The surface this binder covers on UDP-N-acetylmuramate--L-alanine ligase from Bacteroidota is built from loops and helical segments, where phenylalanines lie among serines, a threonine and a few basic side chains. The enzyme helps make the precursor of the bacterial cell wall.

Target sequence: MTTENFYKAASTFSGAGRRLELIKATSDKAIYRDFAHSPSKLKATVAAVKEQFPERKLVACMELHTFSSLSENFLEQYAGSMNDADVPVVYFNPQTIAHKKLAQISEEQVAKAFENNNLVVFTDQEAMRNHIQNSFTSNSVLLMMSSGTFDGLDLHKIQF

The starting design is a 77-residue minibinder: QSKREIRMEIRKLIRELIRKKKKLRRIKRKKKKKKAGKSKAEQEKIELEFEAEEYEVEDLIQYLEFEIRELLKKLAQ

Predicted complex (target, then binder):
Amino acid sequence: MTTENFYKAASTFSGAGRRLELIKATSDKAIYRDFAHSPSKLKATVAAVKEQFPERKLVACMELHTFSSLSENFLEQYAGSMNDADVPVVYFNPQTIAHKKLAQISEEQVAKAFENNNLVVFTDQEAMRNHIQNSFTSNSVLLMMSSGTFDGLDLHKIQF
Amino acid sequence: QSKREIRMEIRKLIRELIRKKKKLRRIKRKKKKKKAGKSKAEQEKIELEFEAEEYEVEDLIQYLEFEIRELLKKLAQ
């Protein structure tokens, strides 16, 4: 399946893939953005992208940005949700938590809640960006999932 | 935490849930009104304009429903 055909199929996918946006693509690399952020929608979107590109490395990044995803009690609902990603990444900004008046959570709590030994958790946007850049190699798909902007990350400037 | 305190918290969360559901209906109604009579391309642009606001309220509704269910489980113990 070509990148363009996948985009059309994903745009009609009910639920987690409905807002899948192609940012940039070459013959062997692509960047997608999506709103997938509830546990079931996150799992479905990651699985769908991996199924469409089974031979490519899937770098999947989620920003914890909402009341539910930043809530300690709800966070455990994300267990296993990124297991189909080859390079699973989670980002959150502790200042977003403070702004929403939620109890602070730690990188360790997030990593434990997702139950994925490959997961890397960042609270530093530059560190996350460098990790993504180093992971986004030939035959890769980058999937960026958030209702926010990863604190101003410009997806068009990610180097292919 | 007594069962009386749990019931009071559930009532508080239900009131907030009702308020947020009303807010979501208002947002959807405003979006529907703005889309009326527009081309398919303009309707999609309007969908994107409302997307962040709708999503934030929908997430808060989901969060409130989750909290209420957890408190109801505590009452059943």
């Amino acid at each position: 399946m070509t990148t363009e055909n996948f985009y059309k199929a994903a745009s009609t996918f009910s639920g987690a893939g409905r807002r899948l946006e192609l940012i940039k693509a070459t013959s062997d690399k692509a960047i997608y953005r999506d709103f997938a952020h509830s546990p079931s929608k996150l799992k479905a979107t990651v699985a769908a992208v991996k199924e469409q590109f089974p031979e490519r490395k899937l770098v999947a990044c989620m920003e914890l940005h909402t009341f539910s995803s930043l809530s300690e009690n709800f966070l455990e609902q994300y267990a296993g949700s990124m297991n189909d990603a080859d390079v699973p990444v989670v980002y959150f900004n502790p200042q977003t938590i403070a702004h929403k008046k939620l109890a602070q959570i730690s990188e360790e709590q997030v990593a434990k809640a997702f139950e994925n030994n490959n997961l890397v958790v960042f609270t530093d946007q530059e560190a996350m960006r460098n990790h993504i850049q180093n992971s986004f190699t030939s035959n890769s798909v980058l999937l960026m999932m958030s209702s926010g902007t990863f604190d101003g990350l410009d997806l068009h400037k990610i180097q292919f | 935490q007594s069962k009386r305190e749990i019931r009071m918290e559930i009532r508080k969360l239900i009131r907030e849930l009702i308020r947020k559901k009303k807010k979501l209906r208002r947002i959807k109604r405003k979006k529907k009104k703005k889309k009326a009579g527009k081309s398919k391309a303009e309707q999609e642009k309007i969908e994107l304009e409302f997307e962040a606001e709708e999503y934030e309220v929908e997430d808060l509704i989901q969060y409130l429903e989750f909290e209420i269910r957890e408190l109801l489980k505590k009452l059943a113990q």

All structures and outcomes here are computed, and none has been checked by experiment. The binder meets the target with its second helix, which holds every position discussed. Each variant is made from, and compared with, the best design so far, called the template.

What does E51->Y + Y55->H do, given that binder E51 forms a salt bridge with target R19 and touches F35, while binder Y55 lies against target H37, T66 and S147?

Prediction: The variant ranks lower and is set aside. It has no reliable modelled placement on the target, so contacts cannot explain the drop, and neither replacement can be blamed alone.

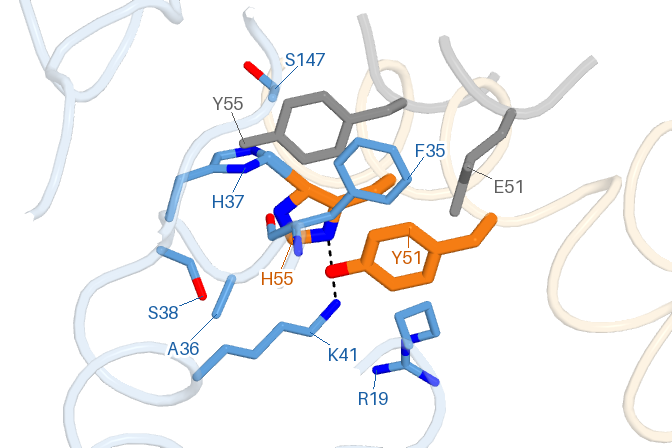
E51->Y + Y55->H, with old side chains in gray, new ones in orange and target residues, including R19, F35, H37 and S147, in blue. Here and below, any dashes link polar atoms that lie close in one sampled model; the description keeps to bonds found in a majority of the models.

How does E44->L fare, where binder E44 also makes a salt bridge with target R19?

Prediction: It scores about level, and the template stays. The leucine finds no lasting partner, while binder E51 gains a salt bridge with target R18. The original charge pair seems either dispensable or compensated.

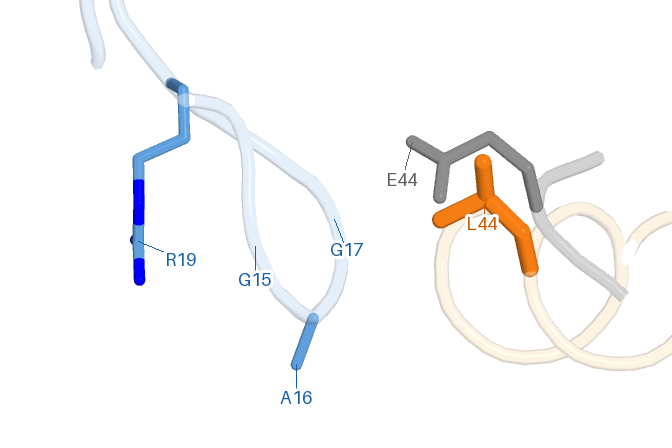
E44->L beside target G15, A16, G17 and R19.

Binder Y63 rests on target F67, S68 and S71, so what follows from Y63->S?

Prediction: The replacement is computed to be unfavorable. No dependable bound structure emerges, but serine is probably too small to cover the surface that the aromatic ring did.

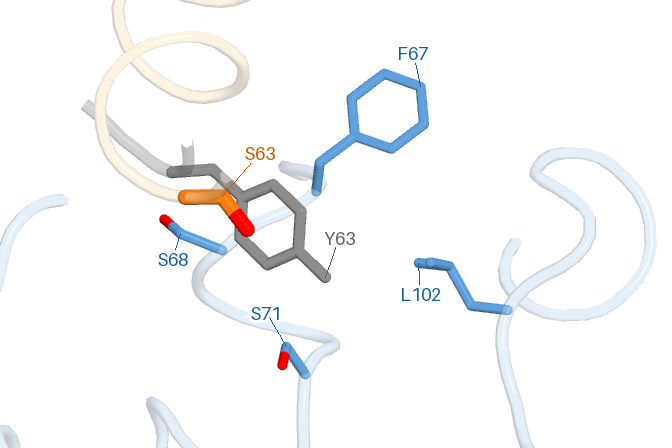
Y63->S with target F67, S68, S71 and L102.

Binder D59 hydrogen-bonds to target T66 and S68 and to the backbone of F67 and S68, and binder L60 leans on target F67. What comes of D59->L + L60->R?

Prediction: The pair scores below the template, and its position on the target is uncertain. A leucine side chain cannot make those hydrogen bonds, and arginine brings charge to a nonpolar contact; either could contribute.

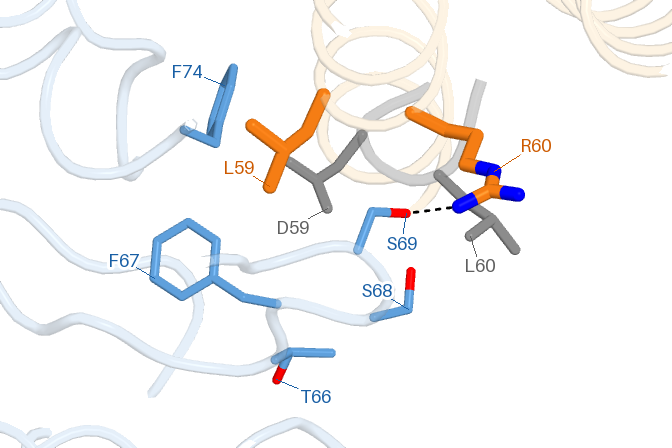
D59->L + L60->R near target T66, F67, S68 and F74.

What is the effect of Y63->F on the binder's contact with target F67, S68 and S71?

Prediction: The ranking hardly moves, and the template keeps tyrosine. Phenylalanine covers the same three residues, though the salt bridge from binder E56 to target K100 disappears. Set beside the serine variant, this suggests that the ring matters more than its hydroxyl.

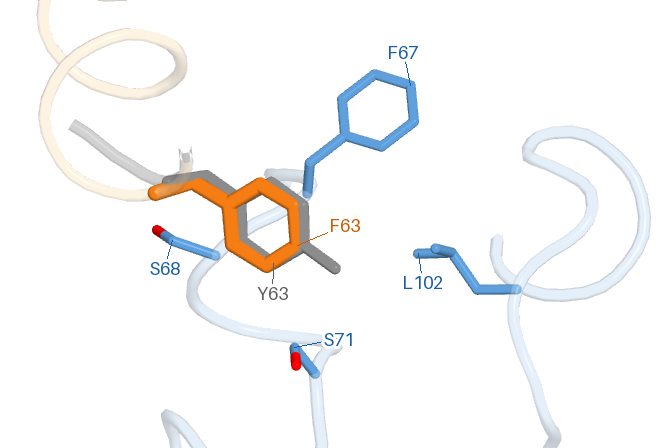
Y63->F with target F67, S68, S71 and L102.

What about E44->M + D59->N, at the binder residues that pair with target R19 and hydrogen-bond to target T66 through S68, respectively?

Prediction: This variant ranks lower, with no trustworthy model of the complex. Since position 44 accepted leucine, suspicion falls on the asparagine, although this pair does not isolate it.

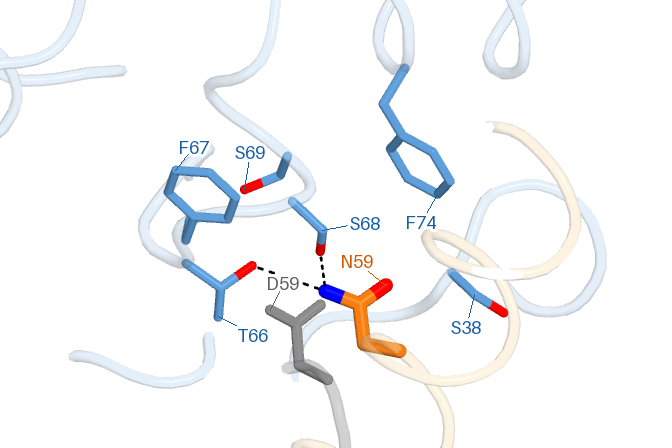
D59->N among target S38, T66, F67 and S68.

How does D59->Y + F66->W compare, with binder D59 bonded to target T66 through S68 and binder F66 seated on target N73, F74 and Q77?

Prediction: It is computed to be unfavorable, and the binder cannot be placed with confidence. Both side chains grow and the carboxylate goes, so crowding and lost hydrogen bonds are both plausible causes.

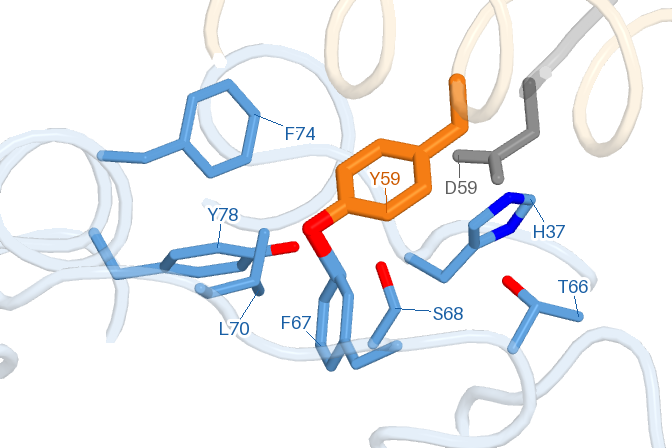
D59->Y near target H37, T66, F67, S68 and F74.

Binder E56 forms a salt bridge with target K100. What happens with E56->K?

Prediction: The variant scores below the template. Its bound geometry is unresolved, but repulsion between the two lysines is a reasonable guess, since merely losing this bridge in the Y63->F variant carried no clear cost.

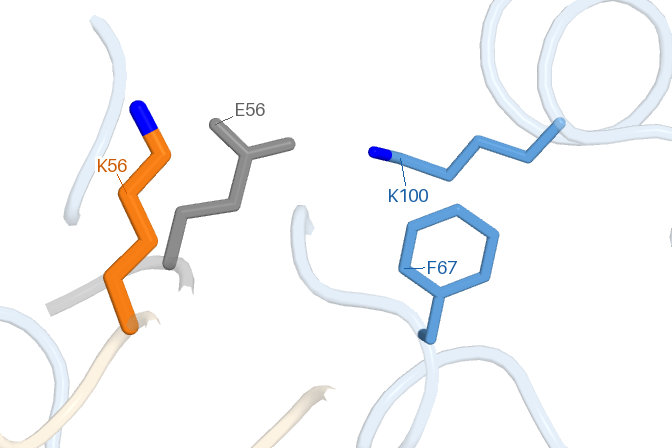
E56->K with target F67 and K100.

Where does L48->I rank, given that binder L48 only grazes target R19?

Prediction: It ranks alongside the template and is not adopted. Isoleucine settles more fully against target R19, but this contact at the edge of the site appears to add little.

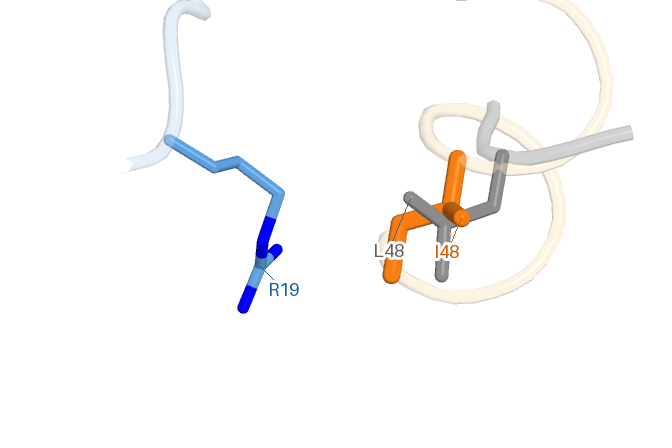
L48->I beside target R19.

Binder Q62 lies against target F74. What does Q62->I bring?

Prediction: The variant ranks higher and becomes the template. Isoleucine also meets target F74, and its nonpolar side chain probably suits the ring better than an amide does. Neighbors adjust too: binder D59 now presses on target S68, and binder Y63 reaches target F74 and hydrogen-bonds to N73. The bridge from binder E56 to target K100 is lost.

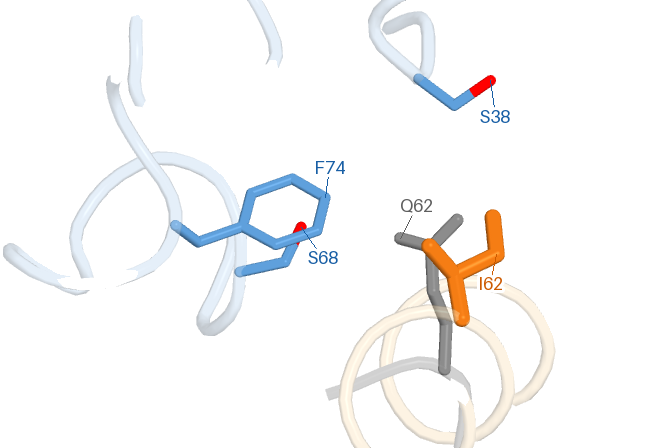
Q62->I with target S38, S68 and F74.

In this template, binder E51 touches target F35 and R18, forming a salt bridge with the latter. How does E51->H score?

Prediction: The result is essentially a tie, so glutamate stays. Histidine retains the contact with target F35 and gives up R18, which suggests that this salt bridge is not essential.

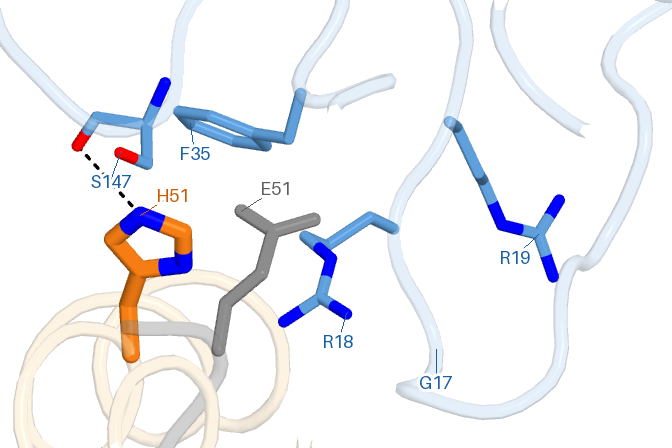
E51->H near target R18, R19, F35 and S147.

What does L64->I do at a binder position with no consistent target contact?

Prediction: It is computed to be neutral, leaving the template as it is. Isoleucine makes no consistent contact either, as might be expected for a similar side chain out of the target's reach.

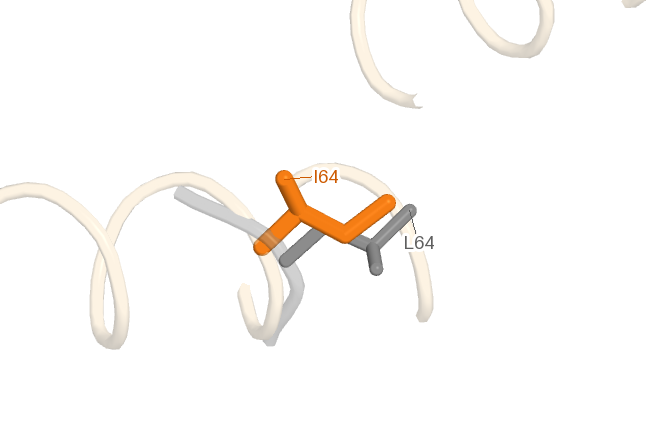
L64->I, with no target residue close enough to be drawn.

Binder E67 hydrogen-bonds to target N73. What results from E67->D?

Prediction: The variant ranks lower. Aspartate has the same charge but is one carbon shorter, and apparently cannot reach target N73. Farther along the helix, binder Y55 also loses touch with target S147.

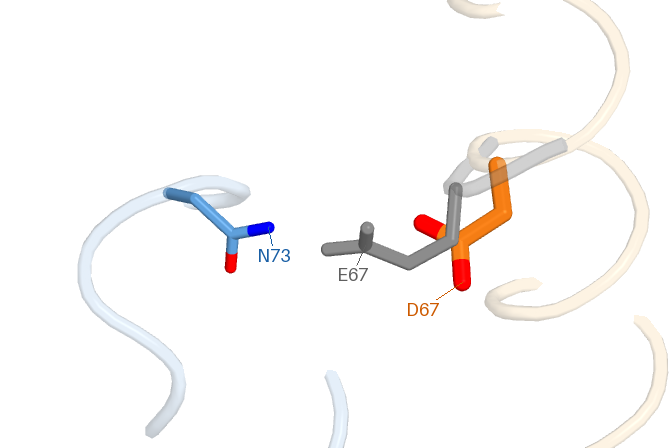
E67->D beside target N73.

Binder Y55 now spreads over target F35, A36, H37, T66 and S147, hydrogen-bonding to the A36 backbone, while binder L60 meets target F67. How does Y55->V + L60->M fare?

Prediction: The pair is computed to be favorable, and both replacements enter the template. Valine touches only target F35 and H37, and methionine stays on F67. A compact residue may sit more easily against these loops, or flexible methionine may fit the ring better; the two contributions cannot be separated.

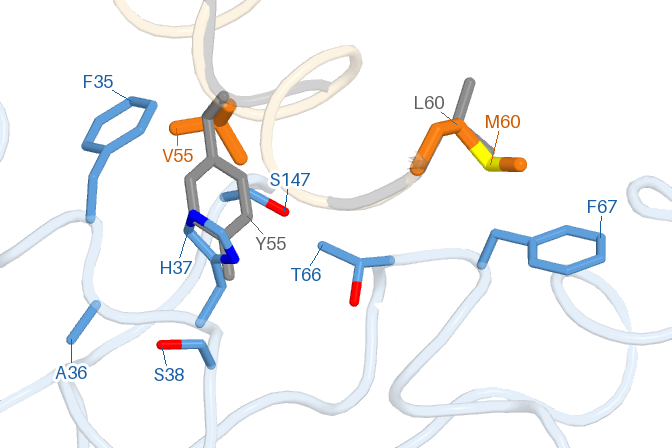
Y55->V + L60->M with target F35, H37, T66, F67 and S147.

What follows from E47->V + D59->K, where binder E47 just brushes target G17 and binder D59 hydrogen-bonds to target T66 through S68?

Prediction: The variant scores far below the template. The binder is modelled in a different placement, with the lysine against target A44 and the valine lacking a stable partner. A long, positive side chain probably cannot use the site that aspartate occupied, though the valine's share is unknown.

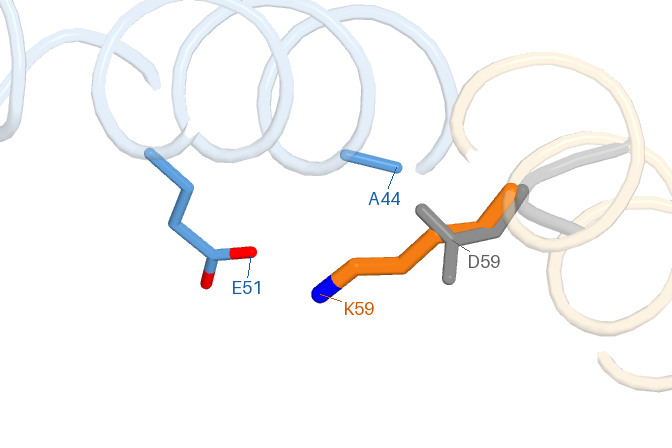
D59->K near target A44 and target E51, with the old binder laid onto the new placement.

With binder E67 still hydrogen-bonded to target N73, what does E67->D do in the template carrying V55 and M60?

Prediction: Once more it is computed to be unfavorable. Aspartate again has no lasting target contact, supporting the idea that glutamate's extra length is useful in these templates.

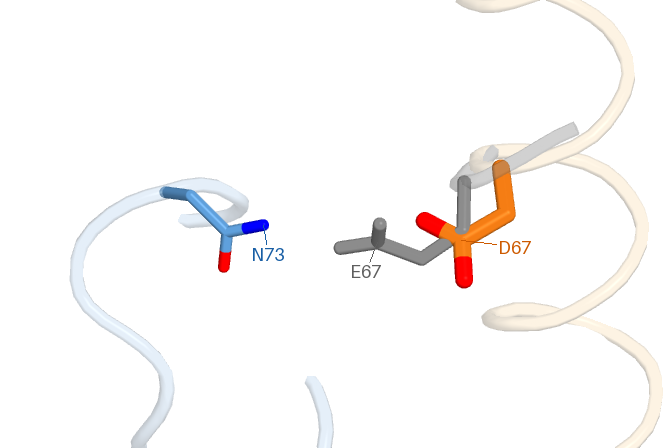
E67->D with target N73.

How does D59->N rank by itself, where binder D59 nestles against target T66 and S68, hydrogen-bonding to both and to the backbone of F67 and S68?

Prediction: It ranks far lower, and no convincing complex is modelled. Asparagine is nearly the same size as aspartate, but it removes the charge and exchanges an acceptor oxygen for a donor group. The target's cluster of hydroxyls and backbone amides most likely needs the full carboxylate.

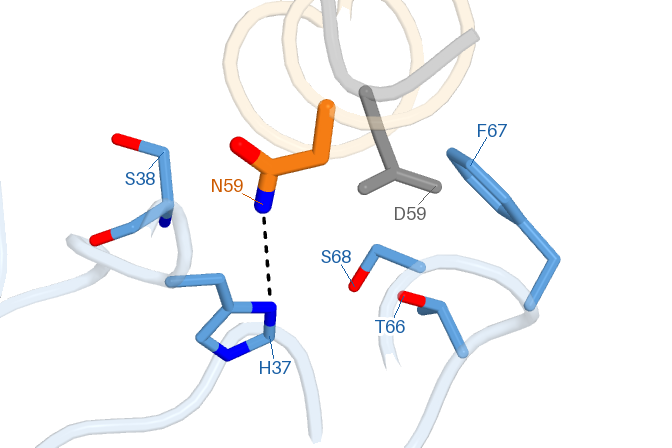
D59->N among target H37, S38, T66, F67 and S68.

Binder E51 still touches target F35 and pairs with R18. What is the effect of E51->H alongside binder V55 and M60?

Prediction: This time it scores above the template and is carried forward. Histidine keeps target F35 and adds a hydrogen bond to the S147 backbone. Binder V55 also gains contact with target S147, while binder E67 lets go of target N73. The same replacement was neutral earlier, so the smaller residue at 55, one helical turn away, may have opened a path to target S147.

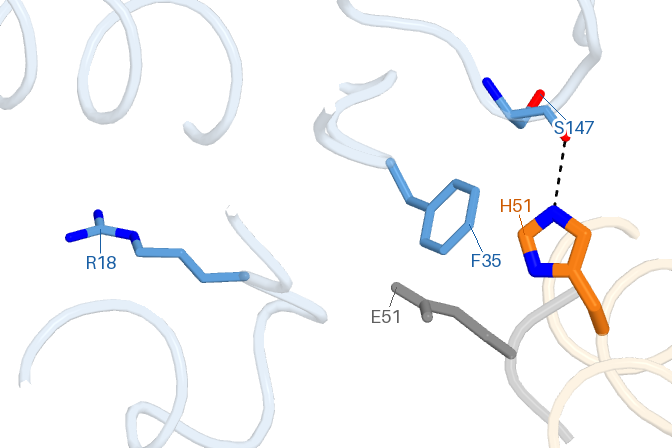
E51->H with target R18, F35 and S147.

What comes of E47->F, where binder E47 has no regular partner on the target?

Prediction: The score is about unchanged, and the template stands. Phenylalanine lies on target R18 and F35, binder E44 gains a salt bridge with target R18, and binder E54 touches target A16. These extra peripheral contacts bring no evident benefit.

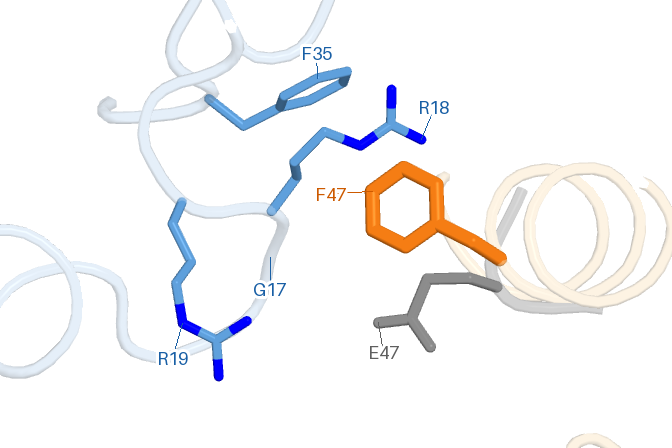
E47->F near target G17, R18, R19 and F35.

The best design overall carries E51->H + Y55->V + L60->M + Q62->I. It ranks far higher than the start, and its interface is predicted with confidence.

Final sequence: QSKREIRMEIRKLIRELIRKKKKLRRIKRKKKKKKAGKSKAEQEKIELEFHAEEVEVEDMIIYLEFEIRELLKKLAQ

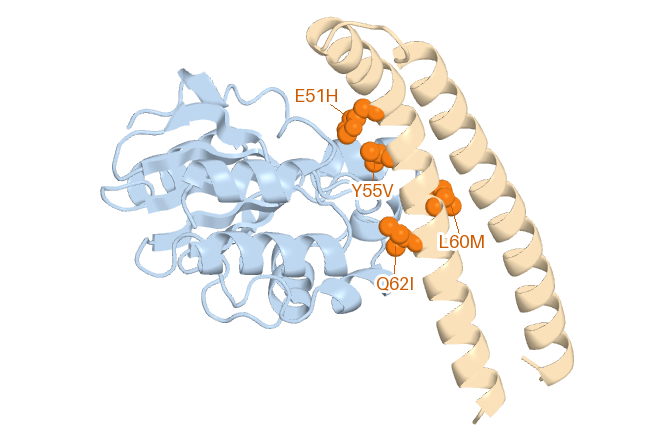
The whole final complex, with the target in pale blue, the binder in pale orange and the side chains that differ from the start as orange spheres.

The predictions favor, above all, an aspartate at binder position 59, facing the hydroxyls and backbone of target T66 through S68. Every variant that changes it ranks lower, and even asparagine alone ranks far lower. Around it they favor nonpolar cover for target F67 and F74: isoleucine at binder position 62 and an aromatic ring at 63, either tyrosine or phenylalanine. Binder M60 and F66 complete that cover, although neither is tested alone. Toward target F35, H37 and S147, the preferred arrangement is histidine at binder position 51 with a compact valine at 55, and the histidine helps only once V55 and M60 are present.

The predictions argue against shrinking binder position 63 to serine, putting lysine at 56 opposite target K100, or shortening binder E67 to aspartate. The single replacements at binder positions 44, 47, 48 and 64 make little difference even where they add contacts, so matching the chemistry at the center of this site appears to count for more than extending its edge.